Tuning a nanobody against a PIN domain protein

The starting design is a nanobody with no reliably predicted position on its target, a PIN domain-containing protein from the Parcubacteria group. All structures and changes in binding here are computed, not measured.

Target sequence: MRALVDADFLVALAKEDDSNHQKALVKVAELKDATIFITPFTVSEAVTVLSYKVSQNAARALLTSLRQKNFIELPMDKATIEQADKIFLTRKERGVSWIDRFNAALVKSYRLDCILSFDKFYKKVGIPDLF

Starting nanobody: QVQLQESGGGLVQAGGSLRLSCAASGSNGKILQTDWDRQAPGKQRELVATITINGYTNYADSVKGRFTISRDNAKNTVYLQMNSLKPEDTAVYYCNALAHLRDGRLKRYWGQGTQVTVSS

The two are predicted to dock like this:
């Protein structure tokens, strides 16, 4: 199984009082044989959120952990960014971020199986979130 | 338009090795990812190996440690080195590439396939 991880999943893992913390812990245990993909955007978003919501020390610990894990980092290529821009500019739905559209484009283009995210958007566009 | 030509398939005994080649030609896009898929008779096509433009690789569990994907940028060619071959590796192997076209679209191109047969 090849899964893309989203920032909200990483925050849920790292923040003990997150409403999804226990769900995230269970999912990590279930997926220990899976290949996990990450983007630099996701790393940046997760550590920024944790710094704001918890502490700078928690954000530092998350960054260090992410750099030590055997994640496969997808390239920040111009073509995938341009594809996400095009989707964003042509869609009228409120409340779907550019990052959500970027992640969806990556899952489809790189033929990943699912996304680790709690955002309901992904199911709506046919991307399994395994929850 | 991107065109892909596979070569290097054939008949080999179990425990043997083959190297598949996927030569890319054409000028309409930049290749972001090249995959090897395989399809055995009566089975669905499966992803075997991936290499991205910046060199990240990934493998199906069934081939990890035996198969290696690599790229020679000077020759516009991607290779699949297949070692310790087993009869269950018998399939048609397809090279395929995800390309960013000049008009901004992402499109996946497929080769015609090369047969690999592993005898016991």
């Amino acid at each position: 199984m090849r899964a893309l991880v989203d920032a909200d999943f990483l925050v849920a893992l790292a923040k003990e009082d997150d409403s999804n913390h226990q769900k995230a812990l269970v999912k990590v245990a279930e997926l220990k044989d899976a290949t996990i993909f990450i983007t630099p955007f996701t790393v940046s978003e997760a550590v920024t959120v944790l710094s704001y919501k918890v502490s700078q020390n928690a954000a530092r610990a998350l960054l260090t952990s992410l750099r030590q894990k055997n994640f496969i980092e997808l390239p920040m290529d111009k073509a995938t960014i341009e594809q996400a821009d095009k989707i964003f500019l042509t869609r009228k739905e409120r409340g779907v971020s550019w990052i959500d559209r970027f992640n969806a484009a990556l899952v489809k283009s790189y033929r990943l199986d699912c996304i680790l995210s709690f955002d309901k958007f992904y199911k709506k566009v046919g991307i399994p979130d395994l929850f | 338009q991107v065109q892909l030509q596979e070569s290097g398939g054939g008949l080999v005994q179990a425990g043997g090795s083959l190297r598949l080649s996927c030569a890319a030609s054409g000028s309409n896009g930049k290749i972001l990812q090249t995959d090897w898929d395989r399809q055995a008779p009566g089975k669905q096509r499966e992803l075997v190996a991936t290499i991205t433009i910046n060199g990240y690789t990934n493998y199906a569990d069934s081939v990890k440690g035996r198969f290696t994907i690599s790229r020679d940028n000077a020759k516009n060619t991607v290779y699949l080195q297949m070692n310790s071959l087993k009869p269950e590796d018998t399939a048609v192997y397809y090279c395929n590439a995800l390309a960013h076209l000049r008009d901004g679209r992402l499109k996946r191109y497929w080769g015609q396939g090369t047969q690999v047969t592993v005898s016991s």

Residues are numbered sequentially along each chain, not by an antibody scheme. Substitutions are always in the nanobody, and each design is made from, and compared with, the best design so far.

Problem: Is the Q33E, H100K variant a weaker or stronger predicted partner for the target?

Solution: Weaker, it appears. It adds a negative charge to CDR1 and a positive one to CDR3, but neither design docks convincingly, so contacts cannot explain the result.

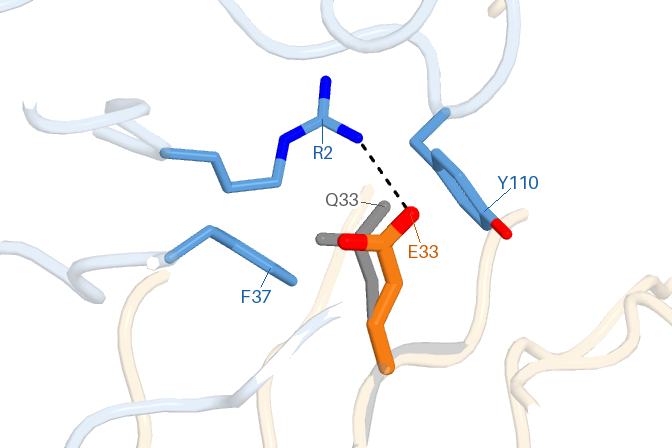
Q33E near target Arg2, Phe37 and Tyr110, with the old binder overlaid on the new pose (old side chain gray, new orange, target residues blue). Dashes in these pictures mark polar contacts in a single prediction; the text counts only contacts that most of the models share.

Problem: Is the nanobody predicted to bind better with L106I?

Solution: No, worse. Isoleucine moves a branch closer to the CDR3 backbone, but with the placement still uncertain, no contact can be blamed.

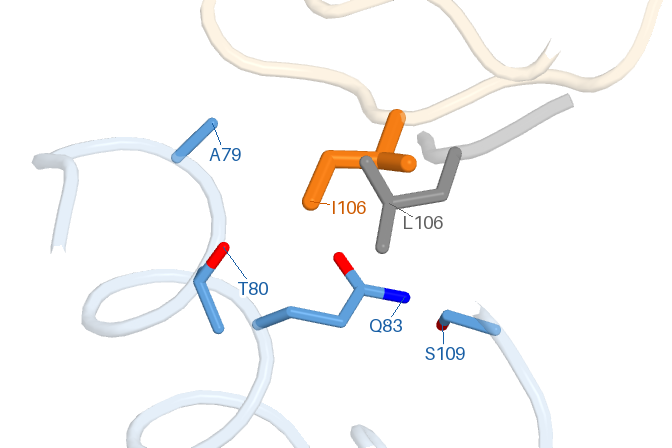
L106I beside target Ala79, Thr80, Gln83 and Ser109.

Problem: Is N58T neutral as far as modelled binding goes?

Solution: No, it's beneficial, and it is carried forward. The nanobody now takes a definite position, with Thr58 in CDR2 hydrogen bonding to Arg2 on a target strand. Threonine's compact shape and hydroxyl may suit this spot.

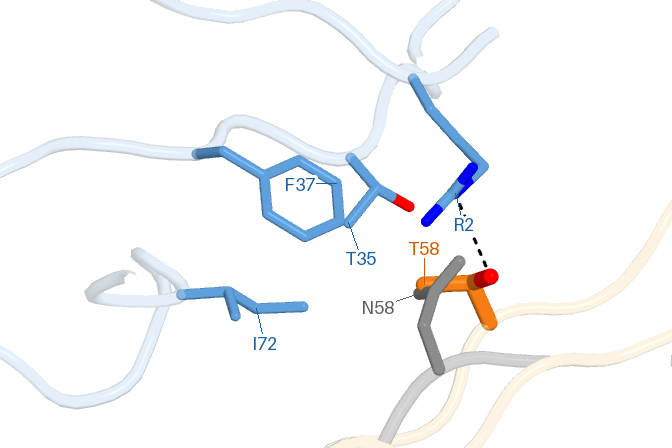
N58T among target Arg2, Thr35, Phe37 and Ile72.

Problem: Should Q33E, T58N and H100Y together be considered a downgrade?

Solution: Yes, a large predicted downgrade, with no dependable docking. Previously Gln33 lay against target Tyr110, Thr58 bonded to target Arg2, and His100 rested on target Lys78 and Ala79. Undoing the helpful threonine probably contributes, though the effects cannot be separated.

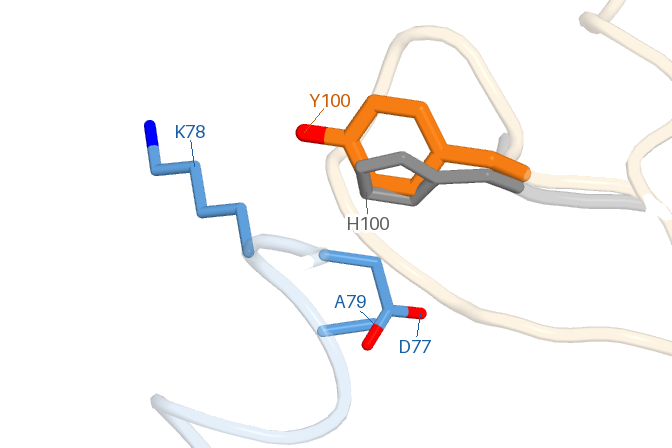
H100Y overlaid on the earlier pose, near target Asp77, Lys78 and Ala79.

Problem: Good or bad for predicted binding: Y56M with H100Q?

Solution: Good, and both are kept. Met56 covers target Ile72 as tyrosine did, while Gln100 trades histidine's packing for hydrogen bonds to target Asp77 and Thr80, natural partners for an amide. Elsewhere, Leu32 meets target Tyr110; at target Arg2, Gln33 gains a hydrogen bond and Thr58 adds packing as Leu47 withdraws. Neither substitution can claim the gain alone.

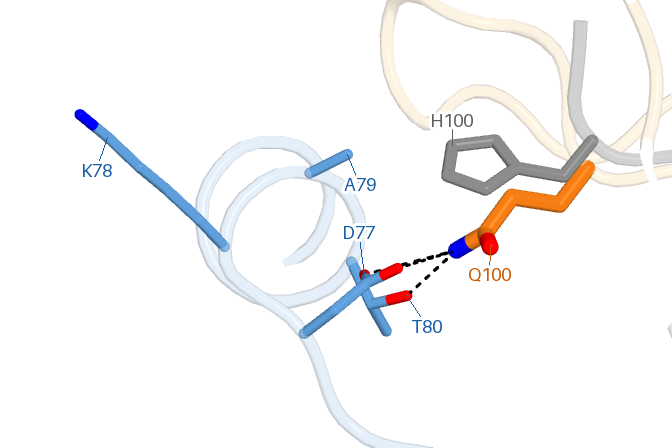
H100Q beside target Asp77, Lys78, Ala79 and Thr80.

Problem: Does D103E make a weaker or stronger partner?

Solution: Weaker, by prediction. Asp103 in CDR3 only grazes target Ala79, and the longer glutamate finds no lasting partner. Leu32, Gln33 and Gln100 lose their respective contacts with target Tyr110, Arg2 and Thr80, suggesting an indirect disturbance.

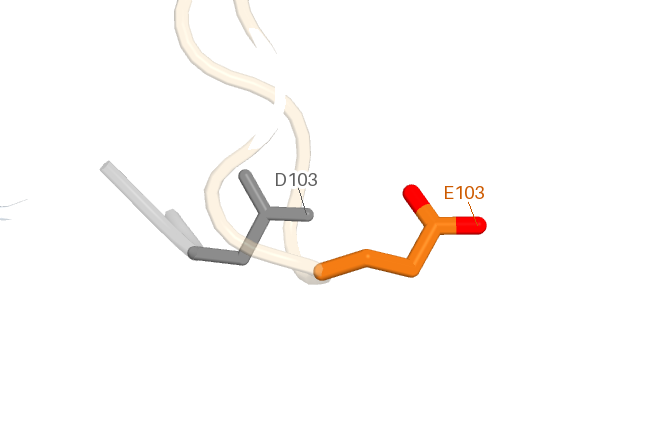
D103E, with no target residue close enough to draw.

Problem: Does the nanobody bind better with N28S?

Solution: No, predicted binding is about the same, so Asn28 stays for now. Neither small polar side chain makes sustained contact from this CDR1 position.

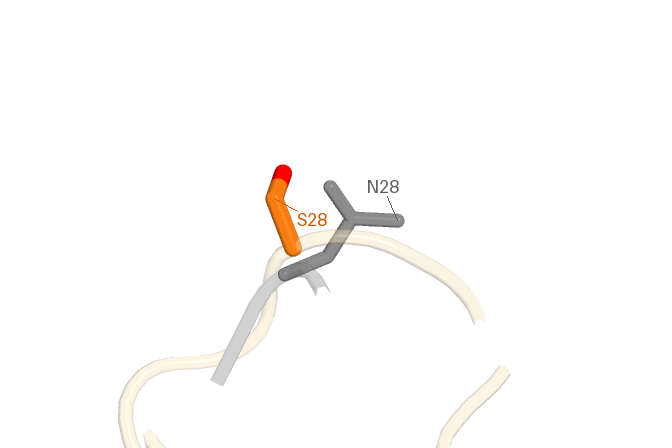
N28S, with no target residue within drawing range.

Problem: Is L106G a neutral change for binding?

Solution: No, it's predicted to be severely detrimental. Leu106 leans on target Ser109, and with glycine the complex loses its defined arrangement. Glycine removes packing surface and may loosen CDR3; the earlier setback with isoleucine suggests that leucine's shape matters too.

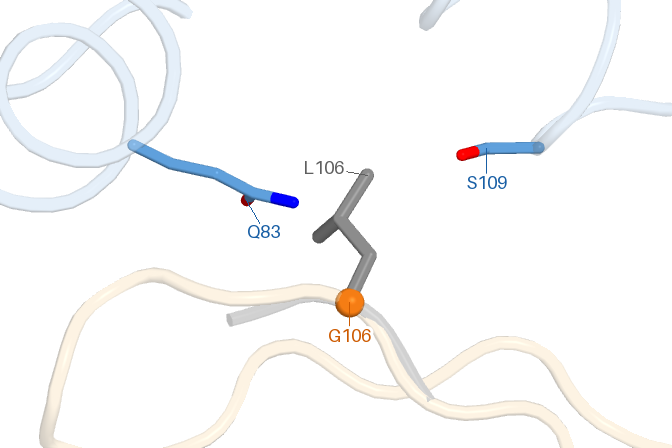
L106G overlaid on the earlier pose, beside target Gln83 and Ser109.

Problem: Should N96Q count as a downgrade from the best design so far?

Solution: Yes, a steep predicted downgrade. Asn96 in CDR3 hydrogen bonds to Arg111 in a target loop, whereas the variant cannot be placed reliably. Glutamine offers the same amide one carbon farther out, so reach seems critical.

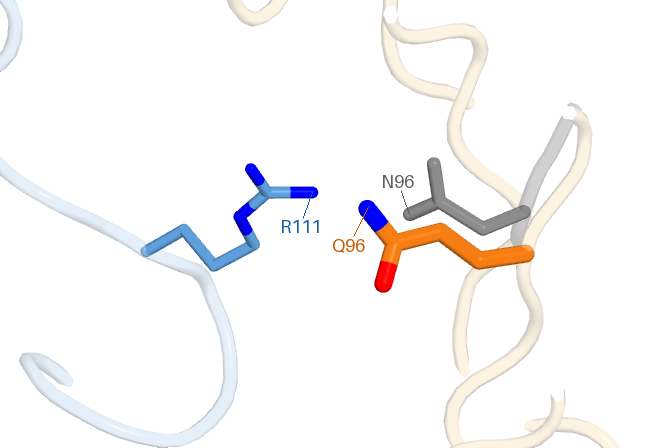
N96Q next to target Arg111.

Problem: Good or bad for modelled binding: L98Y?

Solution: Bad. Tyrosine retains this CDR3 leucine's packing on target Ser109 and Tyr110 and adds a hydrogen bond to that serine. Leu47, Thr50 and Leu106 also gain contacts, but Gln100 loses its bond to target Thr80. The larger ring may shift the fit; added contacts alone are a poor guide.

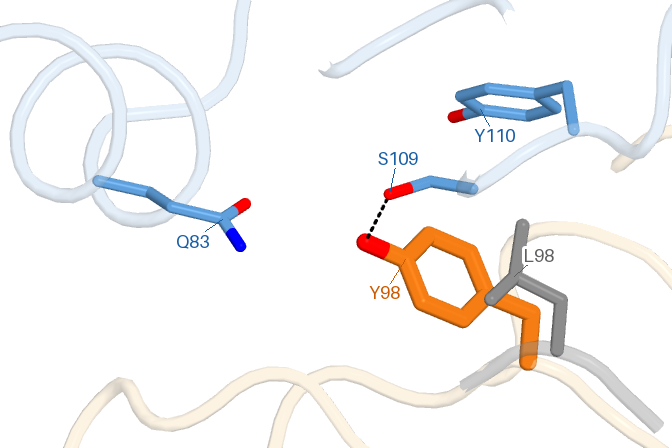
L98Y beside target Gln83, Ser109 and Tyr110.

Problem: Is the Q33E, M56F, T58Y variant a weaker or stronger predicted partner?

Solution: Far weaker, it appears, and its position becomes uncertain. Gln33 and Thr58, both hydrogen bonded to target Arg2, are replaced along with Met56 on target Ile72. Two new rings might crowd CDR2, but no single cause is isolated.

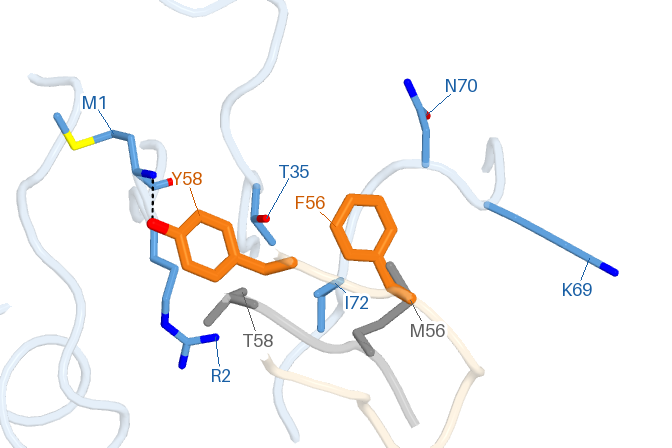
T58Y and M56F near target Arg2, Thr35, Asn70 and Ile72.

Problem: Is binding expected to improve with T58Y and Q100N?

Solution: No, it worsens. Tyr58 still lies against target Arg2 and Thr35 but lacks threonine's hydrogen bond. The shorter Asn100 touches target Ala79 instead of bonding to target Asp77 and Thr80, and Gln33 also loses its bond. Fresh packing by Leu47 and Ile53 apparently cannot compensate.

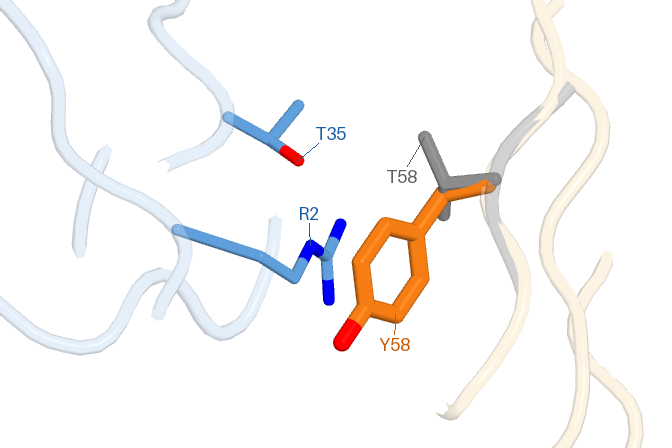
T58Y near target Arg2 and Thr35, with the old binder overlaid on the new pose.

Problem: Are N28S, Q33S and T52L together neutral for computed binding?

Solution: No, they're beneficial, and all are carried forward. Ser28 stays off the interface. Ser33 gives up glutamine's bond to target Arg2 and settles against target Tyr110, which Leu52 also meets, whereas Thr52 touched target Ile72. A small serine may leave room for leucine against the ring. Ile53 and Met56 gain target Pro75 and Glu73 respectively, Leu32 leaves the tyrosine, and Leu47 takes over Thr58's packing on the arginine.

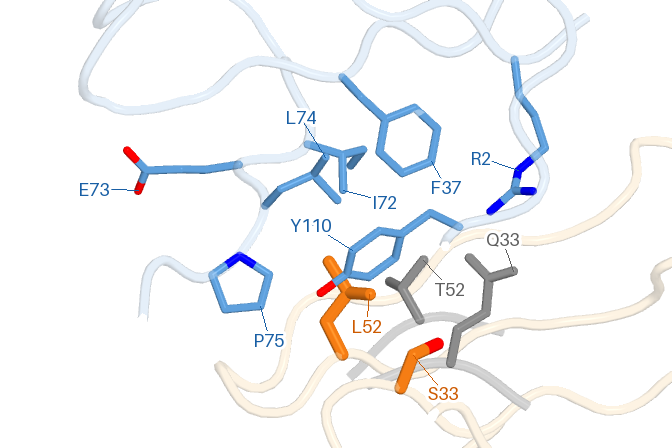
T52L and Q33S among target Arg2, Phe37, Ile72, Pro75 and Tyr110.

Problem: Should L32V be considered a downgrade?

Solution: No, essentially a lateral move in the prediction, and Leu32 stays. This CDR1 leucine now rests on target Asp77, while valine only brushes target Pro75 and Tyr110, so its packing seems to count for little.

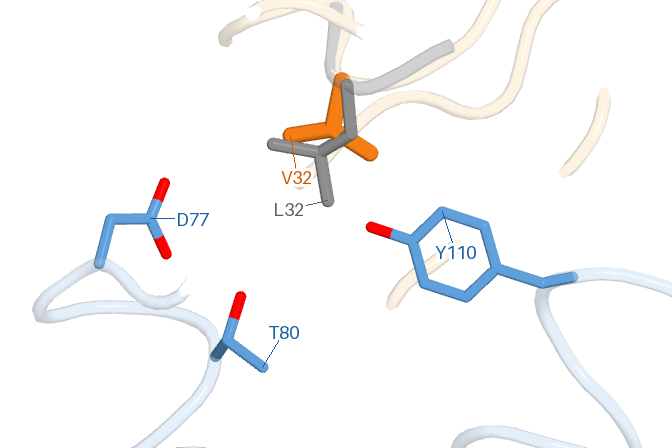
L32V near target Asp77, Thr80 and Tyr110.

Problem: Good or bad for predicted binding: K107D?

Solution: Good, and it joins the best design so far. Neither residue holds a target contact from this CDR3 position, so contacts do not explain why reversing the charge helps.

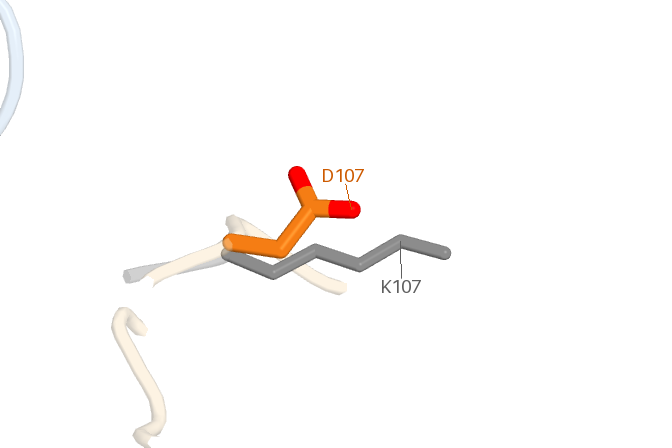
K107D, with no target residue near enough to show.

Problem: Is the T57S variant a weaker or stronger modelled partner?

Solution: Apparently neither, and Thr57 remains. Both CDR2 side chains merely skim target Ile72, suggesting the methyl group is dispensable. Leu106 shifts from target Gln83 to target Ala79 and Thr80 without evident cost.

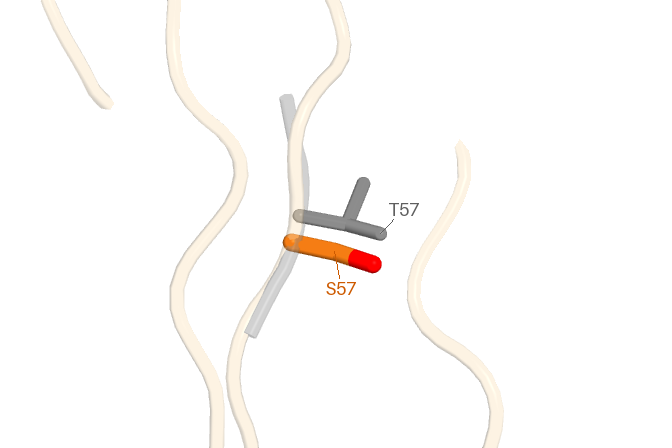
T57S, with no target residue in drawing range.

Problem: Is the nanobody predicted to bind better with L52Y, L98W and R105H?

Solution: No, far worse, and no trustworthy placement emerges. Leu52 and Leu98 both pressed against target Tyr110, while Arg105 had no regular partner. Bulky aromatics may overfill the space around the tyrosine, consistent with L98Y, though individual effects are unresolved.

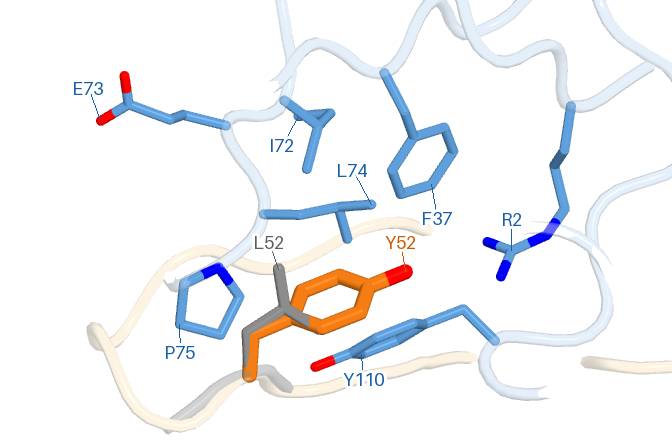
L52Y overlaid on the earlier pose, near target Phe37, Ile72, Pro75 and Tyr110.

Problem: Is M56F with R105N neutral for predicted binding?

Solution: Yes, neutral, and neither is kept. Phe56 covers target Ile72 and Glu73 just as methionine does. Asn105 gains a hydrogen bond to target Lys86, and Gln100 one to target Glu82, but such bonds may only replace bonds to water.

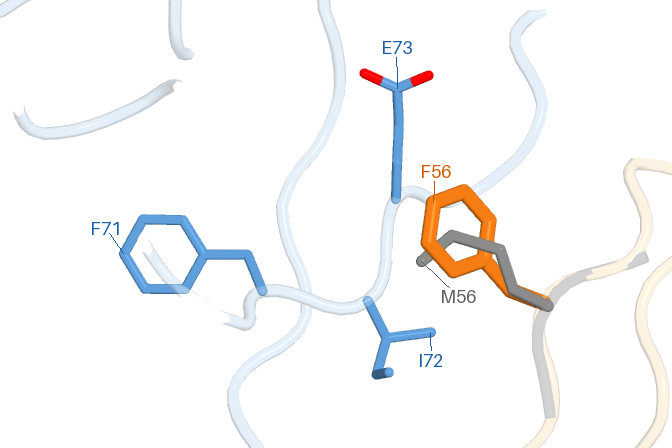
M56F beside target Phe71, Ile72 and Glu73.

The overall best design carries N28S, Q33S, T52L, Y56M, N58T, H100Q and K107D. It is predicted to bind far better than the start, with a confidently modelled interface.

Final nanobody: QVQLQESGGGLVQAGGSLRLSCAASGSSGKILSTDWDRQAPGKQRELVATILINGMTTYADSVKGRFTISRDNAKNTVYLQMNSLKPEDTAVYYCNALAQLRDGRLDRYWGQGTQVTVSS

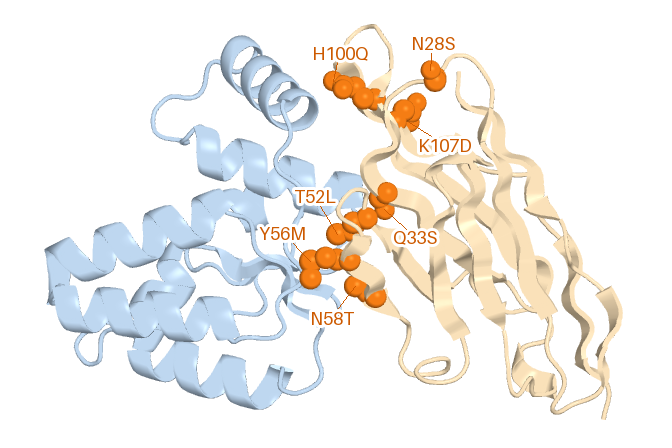
The final complex, with the target pale blue, the nanobody pale orange and side chains that differ from the start as orange spheres.

The predictions favor a binder that surrounds target Tyr110 with modest side chains: Ser33, Leu52 and Leu98. Target Arg111 takes a hydrogen bond from the short amide of Asn96 and salt bridges from Asp35 and Asp37, while Lys30 pairs with target Asp77; those charged nanobody residues were never varied. Thr58 supplies a compact hydrogen-bonding partner for target Arg2 and nestles against target Thr35, Phe37 and Ile72. Hydrophobic Ile53 and Met56 cover the target loop from Ile72 to Pro75, and Gln100 and Leu106 lie against target Ala79 and Gln83 on a helix.

The predictions argue against lengthening Asn96 or Asp103, placing an aromatic at position 98, or replacing Leu106 with glycine or isoleucine. Glu33, Tyr52 and Tyr58 are also suspect in the nanobody, though they appear only in combinations. Side chains of fitting size and reach seem to matter more here than extra contacts.